Side-chain swaps in a minibinder designed against an Aeromonas antitoxin domain protein

The target was the antitoxin Xre/MbcA/ParS-like toxin-binding domain-containing protein from Aeromonas.

Target sequence: MPYATYQAATANFLLEALGIPRDPLGAHLWIVAGVSPDILYRLAELMKTDVGTVCQWAGISRSALARKLRIEVPLSISQGARVYGVAQALDVVLLFHRNDAIKAVSWLNRTAWGLGGVAPATLLTTQMGVQAVVELVGRIEHGVCQ

Starting binder sequence: MIDLERLFRKFLAEMEEDTGDSGLDSVSEEDLYLSFRDHFIFTMEDRGDIPTEQDVRNTFKAFLKFVKKNQ

Predicted structure:
């Protein structure tokens, strides 16, 4: 019998809003096809923050963003991959905060004991840092003490 | 107090990432200037400073000398 229960919202609000495939192969193809620099502004709007903050999360300077927009070229593969990782982490943090973007951004900026005393926002520039943030949220959700 | 060498090295690193294998030589002088101007202005704004157009142009000239000296 199918479960007649509330299905927990998946951590994919930003991915769906941005048109990013959820599966790893689809995401890879999306990245190598060339990610529009406009995605950084779209992320800022969805997270109710400024593009400078999103640039910091992704490790993409505001001047590099301005240049890419001016000459109308996509983000590099490495930049696009970082944006994808940021979106993944943000979706998990948003779900944890019931999709309240203001609370999610505030949480990202607080130091976390489970991350050795750094703010989660500082870890989003690498996939390993993204994974560390995702795992931290998982530990908190399951009541892991200590 | 501004560490211009650090500012220049950071800009070069970012431009190298953006240009990839094509290298900095593939960038027109106008594109290089506009990109550097944005980098300098954003850096100064983060420090609470508002540079003049002359400050930008003088600093860009210093950047070009820095690049030539380090070739």
């Amino acid at each position: 019998m199918p479960y007649a229960t509330y299905q927990a919202a998946t951590a994919n609000f930003l991915l769906e809003a941005l048109g990013i495939p959820r599966d790893p192969l689809g995401a890879h193809l999306w990245i190598v096809a060339g990610v529009s620099p406009d995605i950084l502004y779209r992320l800022a709007e969805l997270m109710k923050t400024d593009v400078g903050t999103v640039c910091q999360w992704a490790g993409i300077s505001r001047s590099a963003l301005a240049r890419k927009l001016r000459i109308e070229v996509p983000l590099s593969i490495s930049q696009g991959a970082r944006v994808y990782g940021v979106a993944q982490a943000l979706d998990v943090v948003l779900l944890f905060h019931r999709n309240d973007a203001i609370k999610a951004v505030s949480w990202l900026n607080r130091t976390a004991w489970g991350l050795g005393g750094v703010a989660p926002a500082t870890l989003l520039t690498t996939q390993m840092g993204v994974q560390a943030v995702v795992e931290l949220v998982g530990r908190i959700e399951h009541g892991v003490c200590q | 107090m501004i560490d211009l060498e650090r500012l220049f090295r950071k800009f070069l690193a970012e431009m190298e990432e953006d240009t990839g294998d094509s290298g900095l030589d593939s960038v027109s002088e106008e594109d290089l200037y506009l990109s550097f101007r944005d980098h300098f202005i954003f850096t100064m704004e983060d420090r609470g400073d508002i540079p003049t157009e002359q400050d930008v142009r003088n600093t860009f000239k210093a950047f070009l000398k820095f690049v030539k000296k380090n070739q």

All structures and changes in binding described here came from computation, not from measurement.

Trial 1 introduced Met15Gly, Glu17Arg and Phe42Met into the starting binder, which served as the parent sequence until a variant bettered it. The set was predicted to be strongly affinity-reducing and was discarded. In the parent, Met15 lay against target Arg67, Glu17 bonded to target Ser78 and Arg82, and Phe42 rested on target Arg62 and Ser63. The variant could not be placed reliably. Lost packing and charge repulsion from Arg82 were plausible causes, but the swaps could not be judged separately.

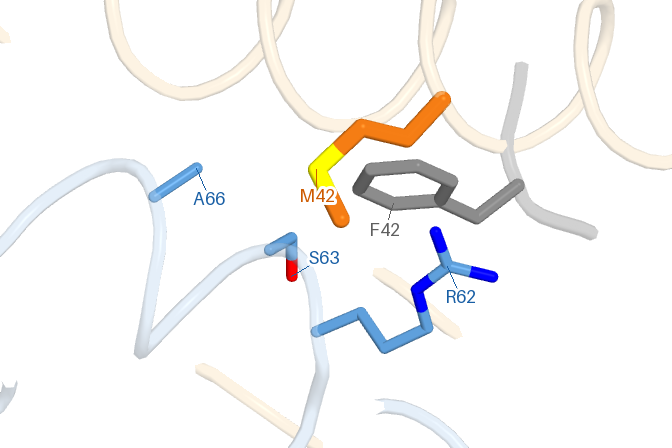
Phe42Met beside target Arg62, Ser63 and Ala66, with the old side chain gray, the new one orange and target residues blue. The close-ups each come from a single predicted structure, whose polar contacts are dashed; some don't hold up in repeat predictions, and the text doesn't count them.

In trial 2, Glu17Asp was predicted to leave the binder better able to bind. The shorter acid, in the first helix, kept the hydrogen bond to target Ser78 and the salt bridge to Arg82, and added a backbone hydrogen bond with target Ser76. Elsewhere, binder Glu14, Asp18 and Asp31 gained contacts with target Ser61, Lys68 and Arg67, respectively, while Phe42 lost a backbone bond with Arg62. Shortening the side chain may have let the helix settle closer. This variant became the parent sequence.

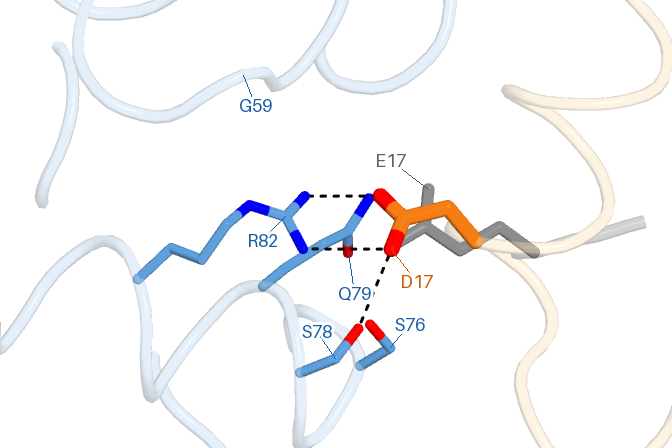
Glu17Asp with target Gly59, Ser76, Ser78, Gln79 and Arg82.

Under Met1Gly, in trial 3, the modelled interaction was essentially unaffected. Neither residue at the binder's amino terminus made lasting contact with the target, and the swap was not kept.

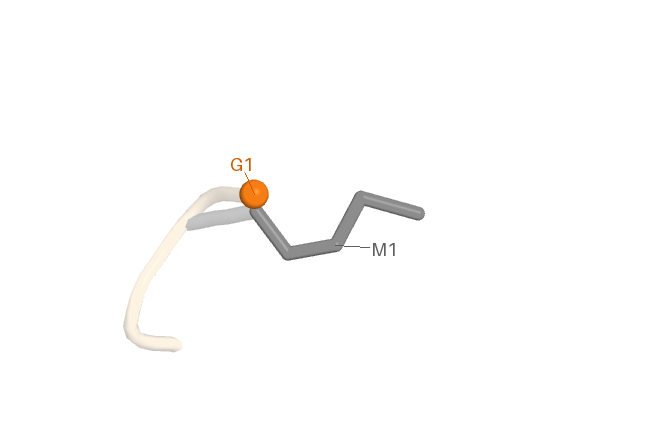
Met1Gly, with no target residue near enough to draw.

Trial 4 tested Phe42Ser, which was predicted to be strongly affinity-reducing and was dropped. The phenyl ring, on the second helix, had covered target Arg62 and Ser63, whereas serine made no persistent contact. Binder Glu14 also stopped resting against target Ser61. A small polar group probably could not replace the broad surface that a ring offers an arginine side chain.

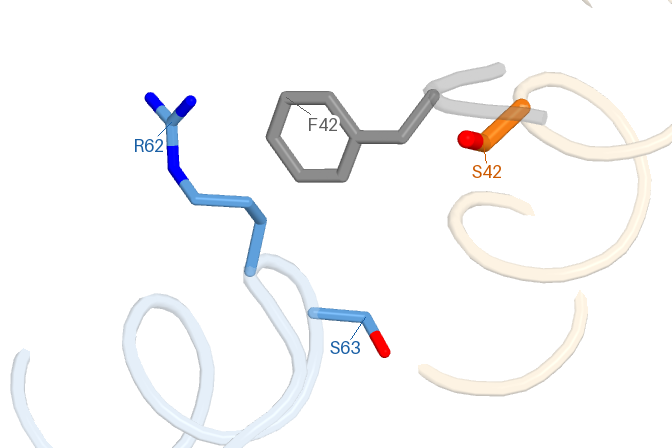
Phe42Ser with target Arg62 and Ser63.

The Asp31Leu variant of trial 5 was expected to be much less able to bind and was set aside. Asp31, in the second helix, had formed salt bridges with target Arg67 and Arg70. Leucine still lay against Arg67 and reached target Ile71, but could not pair with either charge, and binder Ser35 lost its hydrogen bond to Arg70. Nonpolar contact was apparently a poor substitute for charge here.

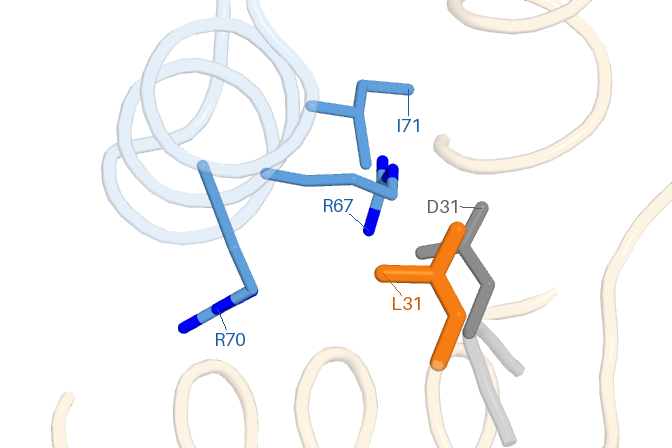
Asp31Leu with target Arg67, Arg70 and Ile71.

With His39Phe, in trial 6, the predicted interaction was about the same. Both rings only grazed target Ser63 from the second helix, and the parent sequence was retained.

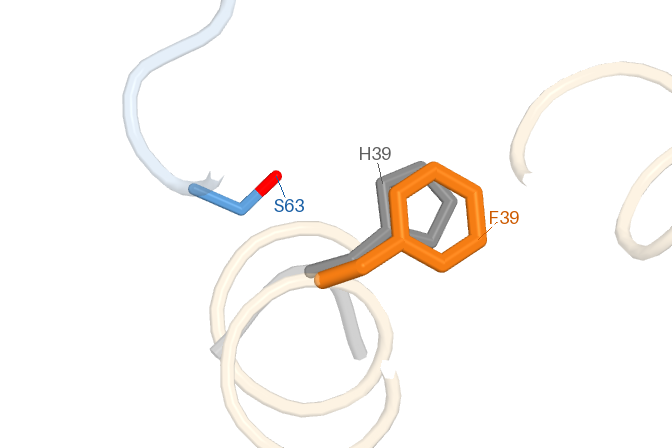
His39Phe with target Ser63.

Trial 7 combined Glu14Asp and Thr19Val, a pair predicted to be affinity-enhancing. In the first helix, Asp14 stayed against target Ser61 but lacked the hydrogen bond that glutamate had made. Val19, like threonine, only brushed target Arg67, and binder Asp17 lost its bond to target Ser78. These contacts did not explain the gain, and neither swap was tested alone. Both entered the parent sequence.

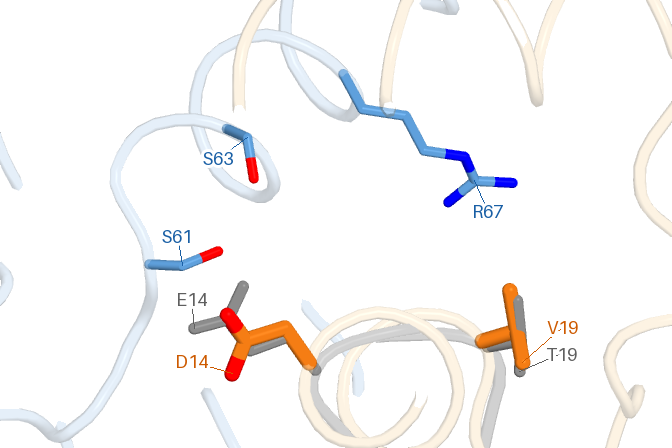
Glu14Asp and Thr19Val with target Ser61, Ser63 and Arg67.

In trial 8, Asp14Ser, Val19Gln and Asp46Gln together were predicted to leave the binder far less able to bind, and were rejected. Asp14 had adjoined target Ser61, Val19 had skimmed Arg67, and Asp46, in the second helix, had formed a salt bridge with target Arg62. No dependable bound arrangement emerged. Removing two negative charges opposite a basic surface may have been responsible, although no swap was isolated.

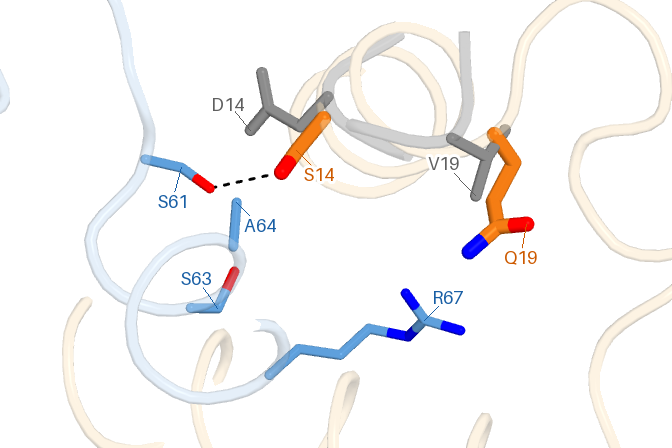
Asp14Ser and Val19Gln with target Ser61, Ser63, Ala64 and Arg67.

Under Glu29Asp, in trial 9, computed binding was largely unchanged. This second-helix position kept its charge and did not steadily engage the target in either form. Glutamate was retained.

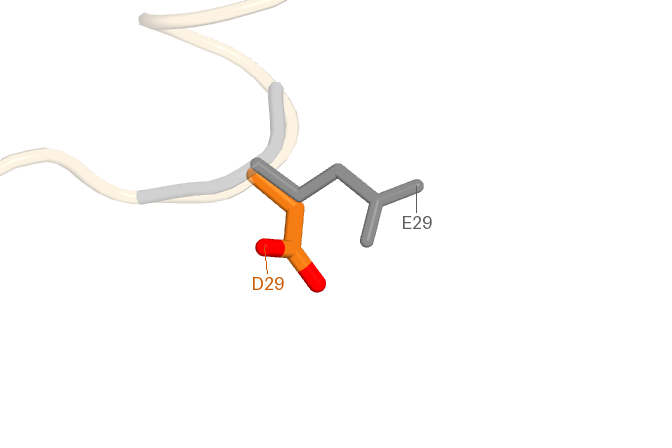
Glu29Asp, with no target residue within drawing range.

Trial 10 paired His39Phe with Asp49Glu and was predicted to be affinity-neutral. Position 39 again made only glancing contact with target Ser63, and neither acid at binder loop position 49 held on to the target. Neither swap was carried forward.

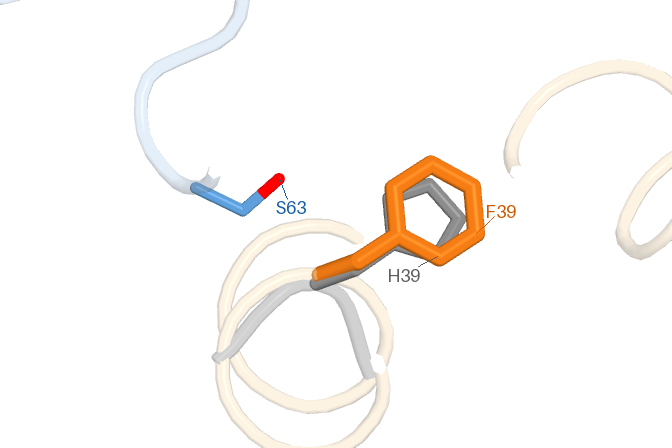
His39Phe with target Ser63.

The trial 11 variant, carrying Asp18Met, Val19Trp and Asp38Tyr, was expected to be far less able to bind and was discarded. In the parent, Asp18 of the first helix lay against target Ala64 and Lys68, formed salt bridges with Arg67 and Lys68, and hydrogen-bonded to Gln79, with a backbone bond to Lys68 as well. Asp38 of the second helix rested on target Ser63 and paired with Arg70, while Val19 was peripheral. The variant's placement was uncertain. Lost charge pairing and added bulk could each have contributed.

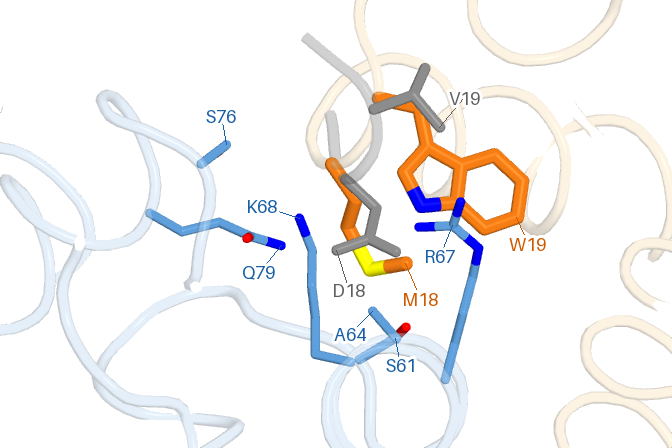
Asp18Met and Val19Trp, laid onto the earlier design's pose, with target Ser61, Ala64, Arg67, Lys68, Ser76 and Gln79.

With Ser22Glu, in trial 12, the interaction was predicted to be about as favourable as before. This binder loop position had no stable target contact before or after, so the added charge apparently found no partner. The swap was not adopted.

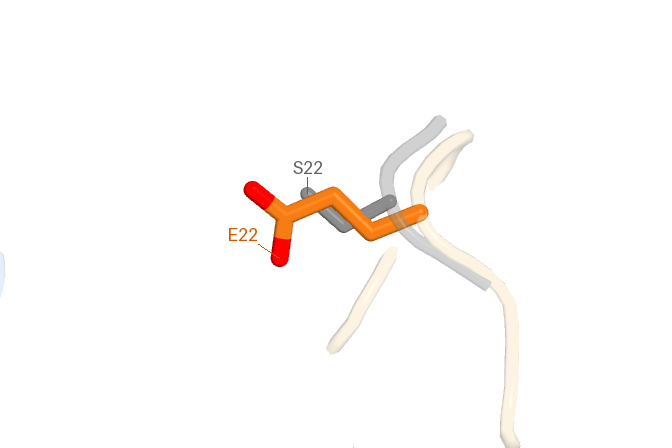
Ser22Glu, with no target residue close enough to show.

Trial 13 tested Asp31Asn, which was predicted to be strongly affinity-reducing and was not kept. Aspartate had bridged target Arg67 and Arg70 and also shared a backbone hydrogen bond with Arg70. Asparagine merely brushed Arg70 and Ile71, and binder Asp18 lost its backbone bond with target Lys68. Because asparagine is nearly the same size as aspartate, this result, together with Asp31Leu, pointed to the negative charge as the important property.

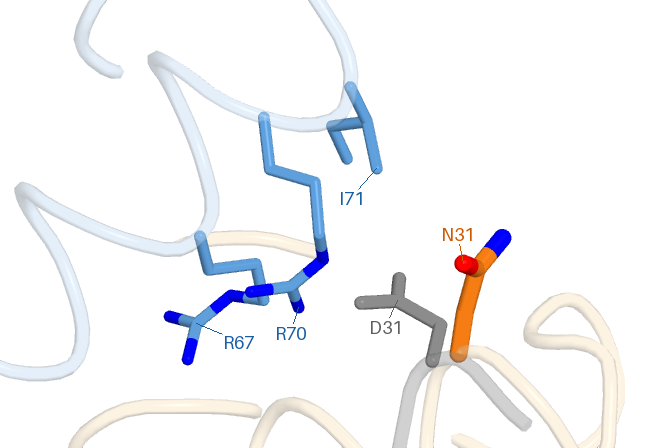
Asp31Asn with target Arg67, Arg70 and Ile71.

In trial 14, Asp31Arg, Leu34Asp and Asp46Ile were predicted to leave the binder much less able to bind, and were dropped. These second-helix positions had supplied salt bridges to target Arg67 and Arg70, nonpolar contact with Arg70, and a salt bridge to Arg62, respectively. The variant yielded no trustworthy complex. A positive charge facing two arginines was a likely liability, though the other swaps may have added to it.

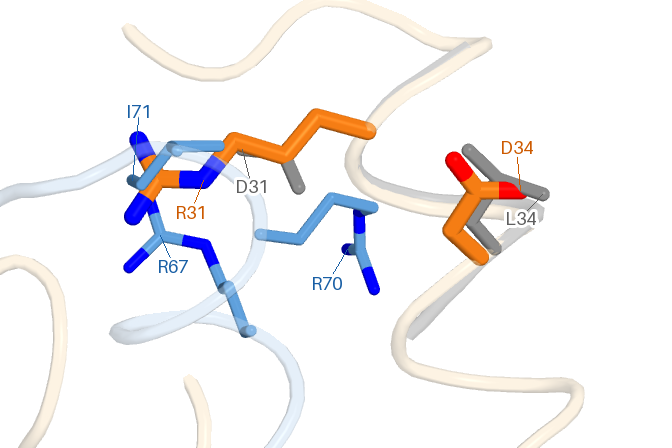
Asp31Arg and Leu34Asp, laid onto the earlier design's pose, with target Arg67, Arg70 and Ile71.

Under Leu7Phe, His39Phe and Ile50Lys, in trial 15, the modelled interaction was favoured. Phe39 now sat against target Ser63, which histidine had only grazed, and binder Asp14 exchanged its packing with target Ser61 for a hydrogen bond. Position 7, in the first helix, and position 50, in a loop, made no lasting target contact before or after. Since His39Phe had made little difference in trials 6 and 10, the other swaps may have helped indirectly, perhaps by adjusting the binder's fold. All three joined the parent sequence.

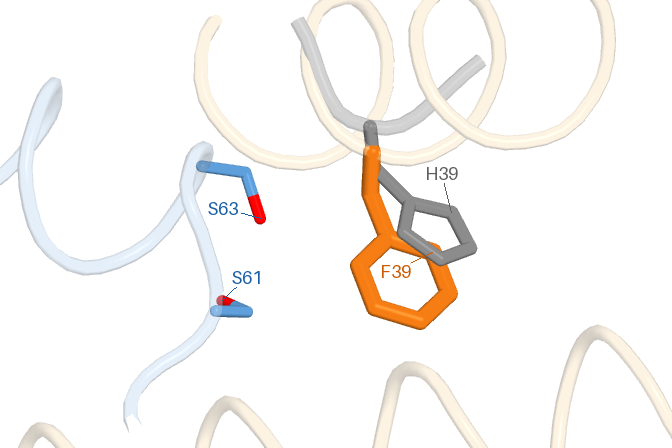
His39Phe with target Ser61 and Ser63.

Trial 16 combined Asp18Tyr, Asp31Glu and Asp46Glu, a set predicted to be strongly affinity-reducing. Tyr18 lay against target Arg67 and Ile71 without any of aspartate's polar bonds. Glu31 still touched Arg67 but formed a salt bridge only with Arg70, and Glu46 scarcely reached target Arg62. Binder Asp14 gained a hydrogen bond to target Ser63, but Met15 left Arg67 and Asp17 lost Ser76 and Arg82. The larger side chains seemed to have shifted the binder, and none was kept.

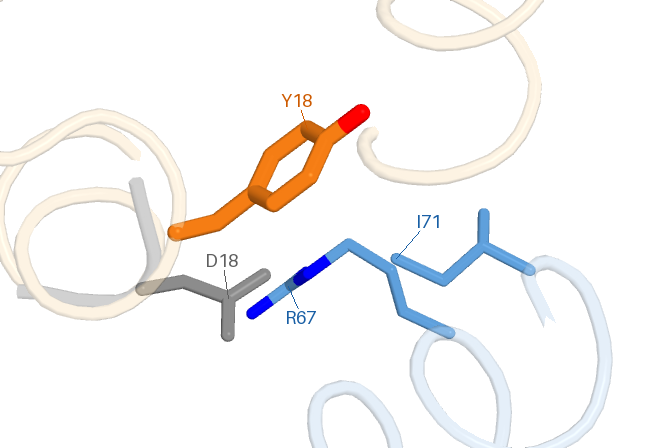
Asp18Tyr with target Arg67 and Ile71, the old binder being laid onto the new pose.

The trial 17 variant, with Asp18Glu and Phe42Tyr, was expected to be far less able to bind and was set aside. Glu18 kept the salt bridge to target Arg67 and the backbone bond with Lys68, but lost the salt bridge to Lys68 and the hydrogen bond to Gln79. Binder Asp14 also lost its bond to target Ser61. Tyr42 covered target Arg62 and Ser63 as phenylalanine had. The contacts suggested that the longer acid fitted poorly, but a cost from the tyrosine hydroxyl could not be excluded.

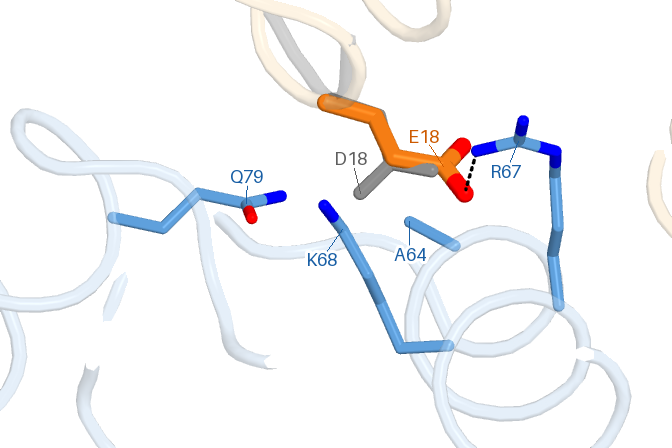
Asp18Glu with target Ala64, Arg67, Lys68 and Gln79.

Under Phe42Lys, in trial 18, the predicted interaction was strongly disfavoured. Lysine did not maintain the ring's contacts with target Arg62 and Ser63, and binder Asp38 lost its salt bridge to target Arg70. As with serine, lost packing was a likely cause, here possibly compounded by repulsion from Arg62. The swap was rejected.

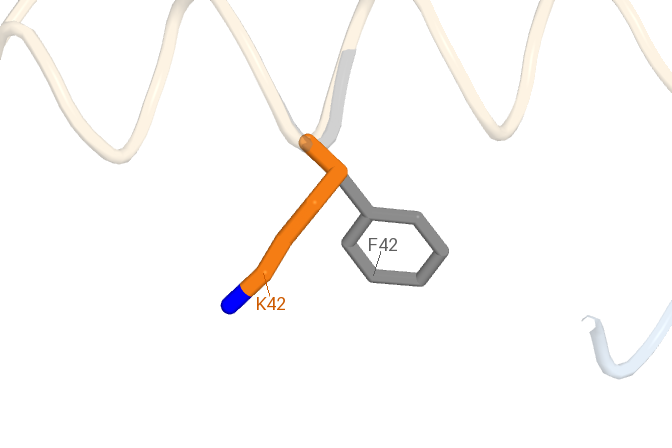
Phe42Lys, with the old binder laid onto the new pose and no target residue near enough to draw.

Trial 19 tested Phe42Ile, which was predicted to be affinity-reducing, though less so than serine or lysine. Isoleucine preserved contact with target Arg62 and Ser63. A nonpolar side chain thus appeared to do part of the job, with the flat ring probably fitting better than a branched chain. Phenylalanine was retained.

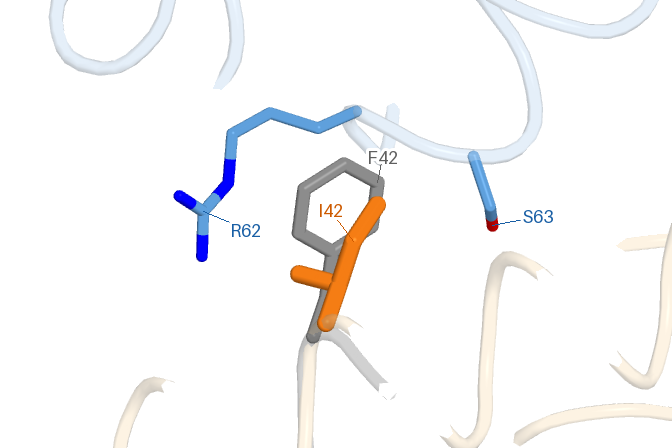
Phe42Ile with target Arg62 and Ser63.

The best design overall was that of trial 15, which carried Leu7Phe, Glu14Asp, Glu17Asp, Thr19Val, His39Phe and Ile50Lys. It was predicted to bind far better than the starting binder, and its interface was modelled with confidence.

Final binder sequence: MIDLERFFRKFLADMEDDVGDSGLDSVSEEDLYLSFRDFFIFTMEDRGDKPTEQDVRNTFKAFLKFVKKNQ

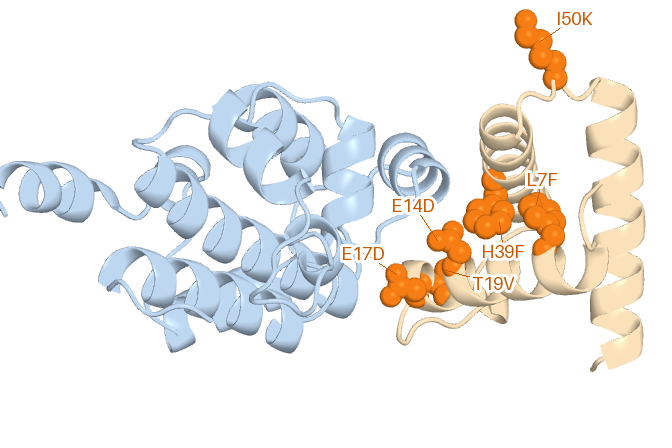
The final complex, with the target pale blue, the binder pale orange and side chains that differ from the start shown as orange spheres.

Overall, the predictions favoured a binder that met this target's basic surface with short acidic side chains on two helices. Asp31 paired with target Arg67 and Arg70, and its charge appeared essential. Aspartate was preferred to glutamate at position 17, facing target Ser76 and Arg82. Asp18 engaged target Arg67, Lys68 and Gln79, Asp38 paired with Arg70, and Asp46 with Arg62, although these three were changed only alongside other swaps. Binder Asp14 and Ser35 added hydrogen bonds to target Ser61 and Arg70, respectively.

The favoured nonpolar contacts came from Phe42, whose ring covered target Arg62 and Ser63, supported by binder Met15 against Arg67, Leu34 against Arg70 and Phe39 against Ser63. The predictions argued against neutralising position 31, against small polar, basic or branched residues at position 42 and, less conclusively, against lengthening or replacing the aspartates at positions 18, 38 and 46. The swaps tried at binder positions 1, 22, 29 and 49, which lacked steady target contact, offered no predicted gain.